# A nanobody against a ChsH2 C-terminal OB-fold domain-containing protein

The target, a ChsH2 C-terminal OB-fold domain-containing protein from Alphaproteobacteria, has the sequence MKRPVQENLFEEGPPPRLLGSRCRETGELFYPVQAMNPVTHREGTMEQVALPSTGVLLNFSRIARAAPGLPSPFAIGIIALDGGPTLTAQLTDWQDVDLRTGMPVEMTLGCVRTEPDGTSLIGPQYRPAGGSRT

The starting nanobody has the sequence DVQLVESGGGLVQPGGSLRLSCAASESIFRGNVMAWYRQGPGEQRELVAVISARGIAGYADSVKGRFTISRDNAKNMVYLLMSNLRPEDTAVYYCNRVSSTPWGQGTQVTVSS

Predicted starting complex, target first:
């Protein structure tokens, strides 16, 4: 059994993308979806958008033993998405790669947690992206 | 015409400090993750530090605790404060938007007794 970890958090793609907001006045992107611009404090300026699927790994941590239901071993990263929003997310496909600050990453969907009844919760994960981008 | 200008390099003794500056065009700088890279003699260019548009920084392991990246969004400037410098920090230092070309001329840092 599989279901999304949270409603209205992402679109499946291809490619999968997080949902967020853009301010029509400033062009600034935000995550998650916001009813009000948190910088200008103006209402009525925000539109829901799919965010860029790629970004830059700013920092990361590896945890050898995760809590029950989480992947083990487990890694989490702080990611600056292309376009500006910063977020924390699980990393995947990392064990055979030297994770480095500044590394390009891309979003994928995968099991972020398994519930006690065996249900897989599907959510956003980030993985090392191939090669240099031009 | 000029899109990236690095400055502040020089000759310094081991254990010394330098502060590098980078002036970037608005198109490179605004809203983007900025980084410092370095290229030592005979080596490939390597990332040293990154900073997001909102000021969240990350560092290569070799410089953690010794270097501090910062930015001034009003002036389109990126800085690298380097402390406790070692001979292996000798390199030409470059700034850029992450994963982007072209490059500036860089600024030479030489750590030598």
């Amino acid at each position: 059994m599989k279901r999304p970890v949270q409603e209205n958090l992402f679109e499946e793609g291809p490619p999968p993308r997080l949902l967020g907001s853009r301010c029509r006045e400033t062009g600034e992107l935000f995550y998650p979806v916001q009813a009000m611009n948190p910088v200008t404090h103006r209402e009525g300026t925000m539109e829901q958008v799919a965010l860029p699927s790629t970004g830059v790994l700013l920092n990361f941590s590896r945890i050898a033993r995760a809590a029950p239901g989480l992947p083990s071993p487990f890694a989490i990263g702080i990611i600056a998405l292309d376009g500006g929003p910063t977020l924390t997310a699980q990393l995947t496909d990392w064990q055979d790669v030297d994770l480095r600050t500044g590394m390009p990453v891309e979003m994928t969907l995968g099991c972020v947690r398994t519930e006690p009844d065996g249900t897989s919760l599907i959510g956003p994960q980030y993985r090392p992206a191939g090669g240099s981008r031009t | 015409d000029v899109q990236l200008v690095e400055s502040g390099g020089g000759l310094v003794q081991p254990g010394g400090s330098l502060r590098l500056s980078c002036a970037a065009s608005e198109s490179i700088f605004r809203g983007n993750v900025m980084a410092w890279y370095r290229q030592g003699p005979g080596e490939q260019r390597e990332l040293v530090a990154v900073i997001s548009a909102r000021g969240i920084a990350g560092y290569a392991d070799s410089v953690k605790g010794r270097f501090t990246i910062s930015r001034d969004n009003a002036k389109n400037m990126v800085y690298l404060l380097m402390s406790n410098l070692r001979p292996e920090d000798t390199a030409v230092y470059y700034c850029n938007r992450v994963s982007s070309t072209p490059w500036g001329q860089g600024t030479q840092v030489t750590v030598s007794s």

The site lies largely on target strands. Binder V33 in CDR1 and V98 in CDR3 rest on target V56. In CDR2, V50 and I56 pack against target L58, with I56 also reaching T86, while R54 forms a salt bridge with target E28 and a hydrogen bond to the backbone of L29. Target T101 meets the binder's framework residue L47 and the backbone of its Y59. Residues are numbered sequentially along each chain, not by an antibody scheme.

All structures and effects described here are computed predictions, and no binding was measured. Each mutant is compared with the parent sequence, the best design up to that point.

## CDR2 and CDR3 over the target strands

The mutant carrying S52T and S99R is much less likely to bind, by the model. In the parent, binder S52 only grazes target L58, A80 and T86, and S99 has no lasting contact. The mutant cannot be placed reliably, so the contacts do not say whether the added methyl group or the long, charged arginine is responsible.

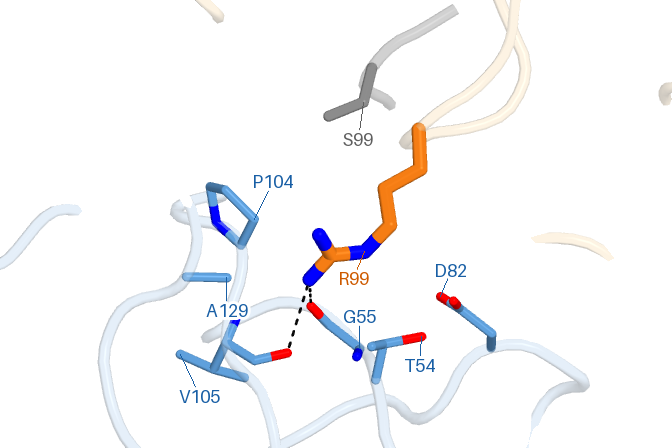
S99R near target T54, G55, D82 and P104, with the old side chain in gray, the new one in orange and target residues in blue. These views use one predicted model apiece and draw its polar contacts as dashes; a bond that most other predictions lack is treated as absent in the text.

G58E also makes binding far less likely in the model. Binder G58 lies lightly against target L58 and T101, and with glutamate there no dependable complex is predicted. Glycine may allow a close approach that a side chain obstructs.

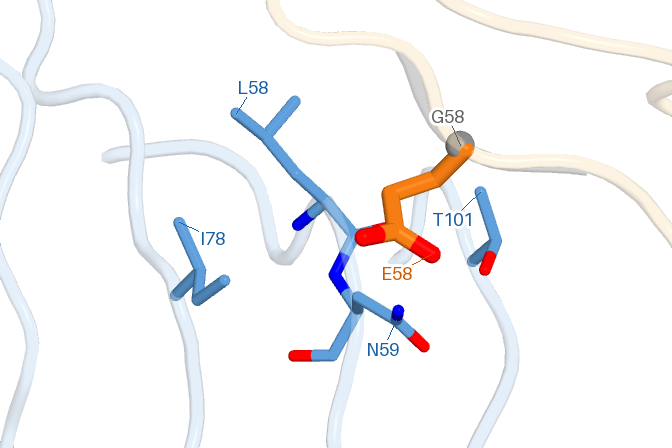
G58E, laid onto the parent's pose, near target L58, N59, I78 and T101.

With V50A and V98K, the predicted chance of binding drops sharply. The two binder valines cover target L58 and V56, respectively, and the mutant has no settled position. Alanine offers less nonpolar surface and lysine brings a charge to a hydrophobic contact, so either could be at fault.

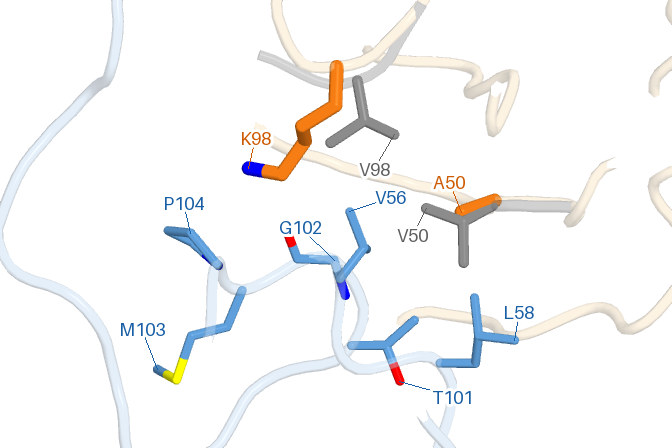
V98K and V50A, laid onto the parent's pose, near target V56, L58, T101 and P104.

## CDR1 and its CDR2 neighbours

Combining G31F with R54D gives a mutant that the model finds more likely to bind, and it becomes the parent sequence. Binder G31 only brushes target G84, whereas F31 packs on G27, E28 and G83 and forms a backbone-to-backbone hydrogen bond with G84. Glycines leave the target's main chain exposed, which plausibly suits a flat ring. At binder position 54, aspartate gives up arginine's bonds to target E28 and L29 and hydrogen-bonds to T86 instead. Binder R30 also gains a hydrogen bond to the backbone of target T26. The original salt bridge is thus dispensable here, although the two mutations share the credit.

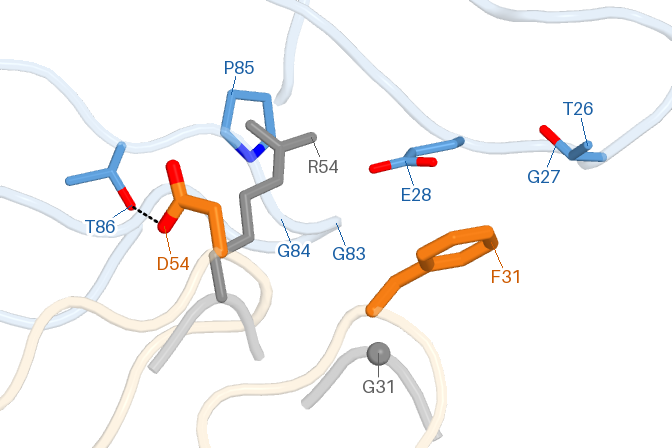
R54D and G31F with target T26, G27, E28, G83, G84 and T86.

The pair F31I and V33W is judged much less likely to bind. It removes the binder's ring from target G27, E28 and G83 and puts a bulky indole where valine meets target V56. No convincing complex results, and lost packing and crowding are both possible causes.

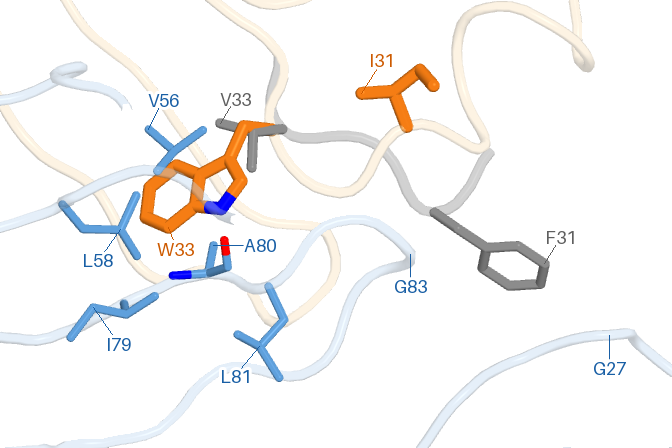
F31I and V33W, laid onto the parent's pose, near target G27, V56, L58 and G83.

R30S together with V50Y leaves the nanobody far less likely to bind, according to the model. Serine probably cannot reach the backbone of target T26 as binder R30 does, and tyrosine may be too large for the place V50 fills against target L58. The mutant's orientation is too uncertain to check either idea.

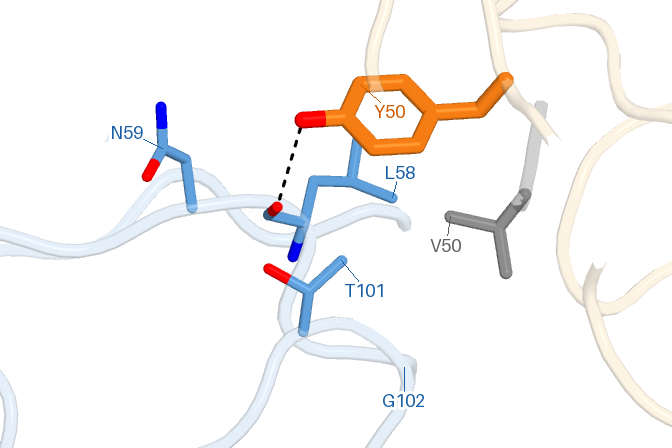
V50Y near target L58, N59, T101 and G102.

## The CDR2 loop along target L58 and G84

Binding becomes more likely, by the model, with S52A and V98I, and both are carried forward. Binder S52 hardly meets target L58, A80 and T86, but A52 packs on L58. I98 keeps valine's contact with target V56, while binder V33 loses its own. Removing a hydroxyl and adding a carbon both seem suited to this nonpolar patch, though neither mutation is tested alone.

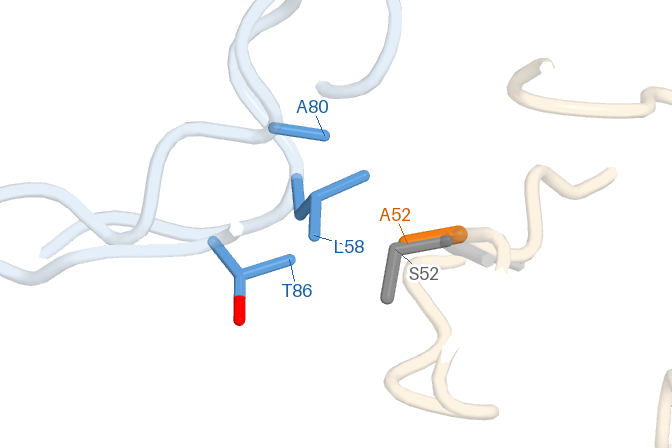
S52A beside target L58, A80 and T86.

The G58Y and Y59Q mutant is predicted to be less likely to bind. Binder Y58 packs on target L58 and N59, where glycine made only slight contact, but Q59 lacks the backbone hydrogen bond of Y59 to target T101. Elsewhere, binder I56 leaves target L58, V33 settles on target V56 and L58, and F31 picks up contact with target G83. The new contacts appear to come with a shifted fit, and they bring no net benefit.

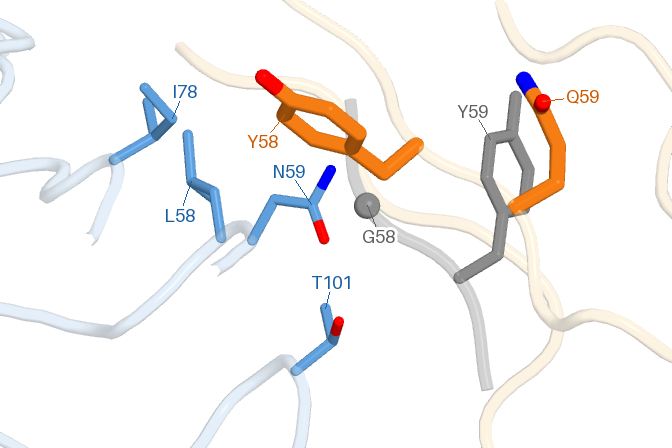
G58Y and Y59Q with target L58, N59, I78 and T101.

A53P on its own raises the modelled likelihood of binding and joins the parent sequence. Binder A53 is only just in reach of target G84, and proline packs against it. The ring supplies compact nonpolar surface and restricts the backbone, so it may also steady CDR2 in a useful shape.

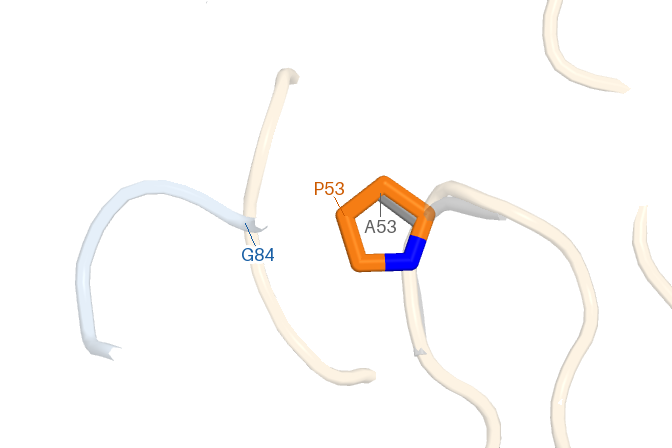
A53P beside target G84.

## The CDR1 and CDR2 sides of the interface

When F31I is paired with P53S, the model rates binding as less likely. In this parent, binder F31 covers target T26, G27 and E28 and hydrogen-bonds to the G84 backbone. I31 merely skims G83 and G84, and S53 loses proline's packing on G84. Binder R30 trades its hydrogen bond with target T26 for a salt bridge with E28, and V50 gains contact with target T101, but these do not compensate. A branched side chain seems a poor substitute for the flat ring, though the loss of proline may matter too.

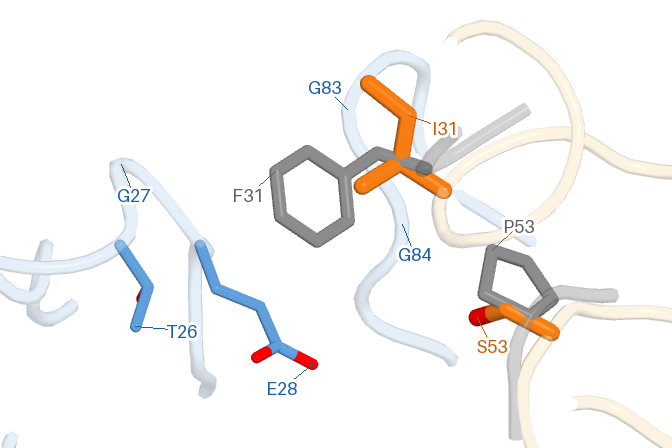
F31I and P53S with target T26, G27, E28, G83 and G84.

D54T with G58L is far less likely to bind in the prediction. Binder D54 both packs on and hydrogen-bonds to target T86, while G58 sits close to target L58 and T101. The mutant finds no reliable placement. Threonine may fail to reproduce aspartate's contacts, or leucine may crowd the site.

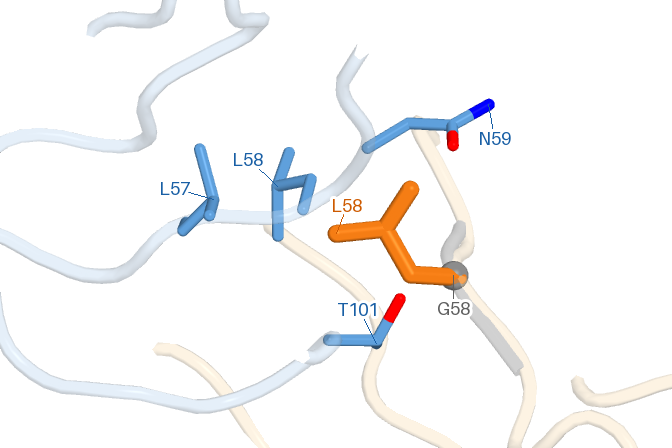
G58L, laid onto the parent's pose, near target L57, L58, N59 and T101.

The model considers a mutant with R30Y and A52S much less likely to bind. The first mutation removes the binder arginine that bonds to the backbone of target T26. The second restores a hydroxyl beside target L58, A80 and T86, which alanine touches only lightly in this parent. No trustworthy complex emerges. Because earlier parents dock with S52, suspicion falls more on R30Y, but that remains an inference.

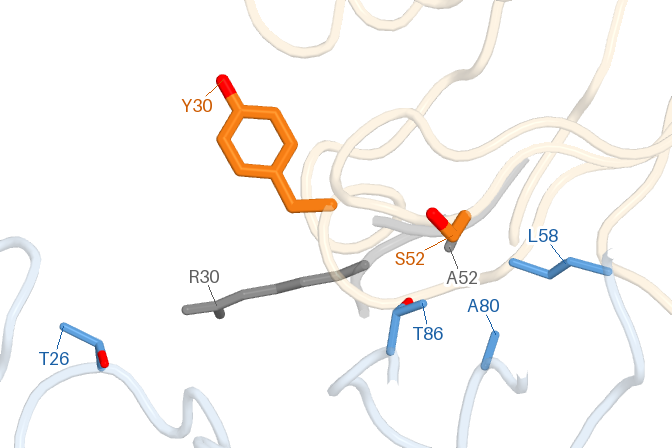
A52S and R30Y near target T26, L58, A80 and T86.

F31E alone makes the nanobody much less likely to bind, by the model. Binder E31 has only a glancing contact with target G83, losing the ring's packing on T26, G27 and E28 and the backbone bond to G84. The binder's R30 bond to target T26 also disappears, as does the packing of P53 on target G84 and D54 on target T86. Phenylalanine therefore seems to anchor this whole side of the interface, and repulsion from target E28 may add to the cost of glutamate.

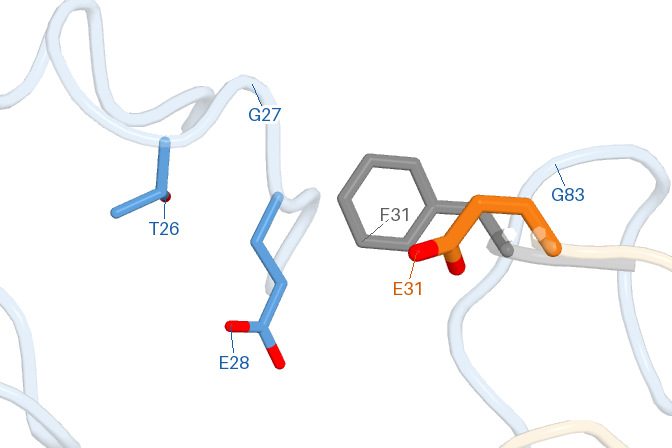
F31E with target T26, G27, E28 and G83.

As a single mutation, G58Y lowers the predicted likelihood of binding steeply. The light contact of binder G58 with target L58 and T101 gives way to an uncertain pose. Tyrosine did find a place in the earlier mutant, which had Q59 and lacked P53, so the room available may depend on the rest of the loop.

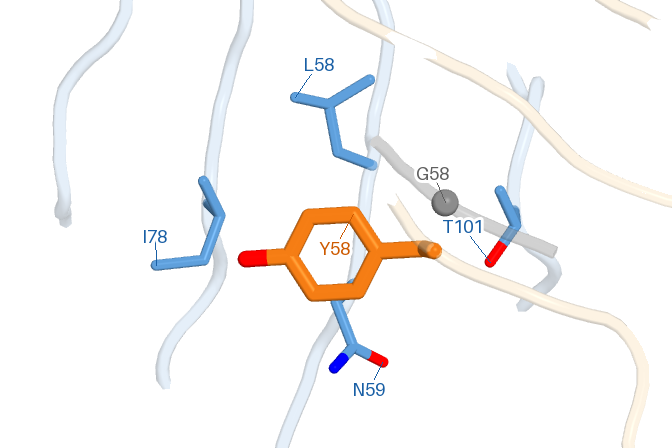
G58Y near target L58, N59, I78 and T101.

For R30T combined with G58I, binding is again far less likely in the model. The binder loses the arginine that reaches target T26 and gains a branched side chain beside target L58 and T101, and no clear binding mode remains. The result agrees with the other replacements at both positions but cannot separate them.

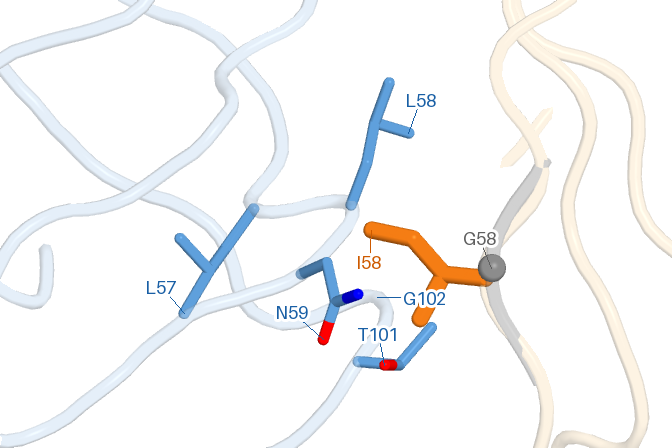
G58I, laid onto the parent's pose, near target L57, L58, N59 and T101.

## What the target asks of a binder

The best design carries G31F, S52A, A53P, R54D and V98I. By the model it is much more likely to bind than the starting nanobody, and its interface is predicted with confidence. Its sequence is DVQLVESGGGLVQPGGSLRLSCAASESIFRFNVMAWYRQGPGEQRELVAVIAPDGIAGYADSVKGRFTISRDNAKNMVYLLMSNLRPEDTAVYYCNRISSTPWGQGTQVTVSS

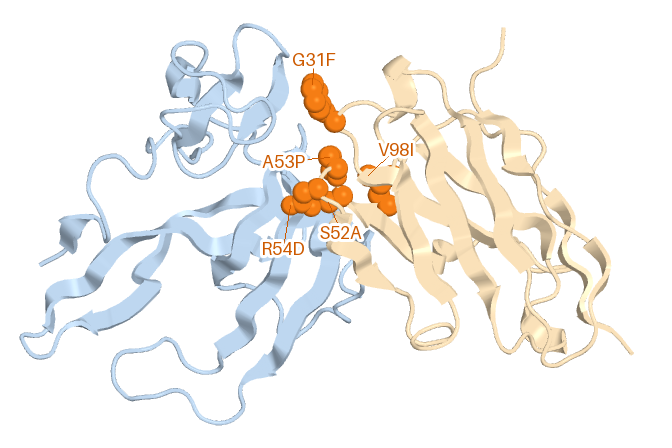
The final complex, with the target in pale blue, the binder in pale orange and the side chains that differ from the start as orange spheres.

The predictions favor a flat aromatic side chain at binder position 31, where phenylalanine lies over target T26, G27 and E28 and bonds through its backbone to G84. Around it they favor proline at 53 against target G84, aspartate at 54 against T86 and arginine at 30 reaching the T26 backbone. The evidence is most direct for positions 31 and 53, which were each mutated alone.

Across the rest of the site, the model prefers aliphatic side chains of modest size: binder V50 and I56 on target L58, a small A52 nearby, I98 on target V56 and L47 on target T101.

The predictions argue most clearly against glutamate at binder position 31 and against replacing binder G58, where glutamate, tyrosine, leucine and isoleucine all appear only in poorer mutants. On the weaker evidence of paired mutations, they also discourage isoleucine at 31, losing R30, large aromatics at 33 or 50, shrinking V50, and positive charge at 98 or 99.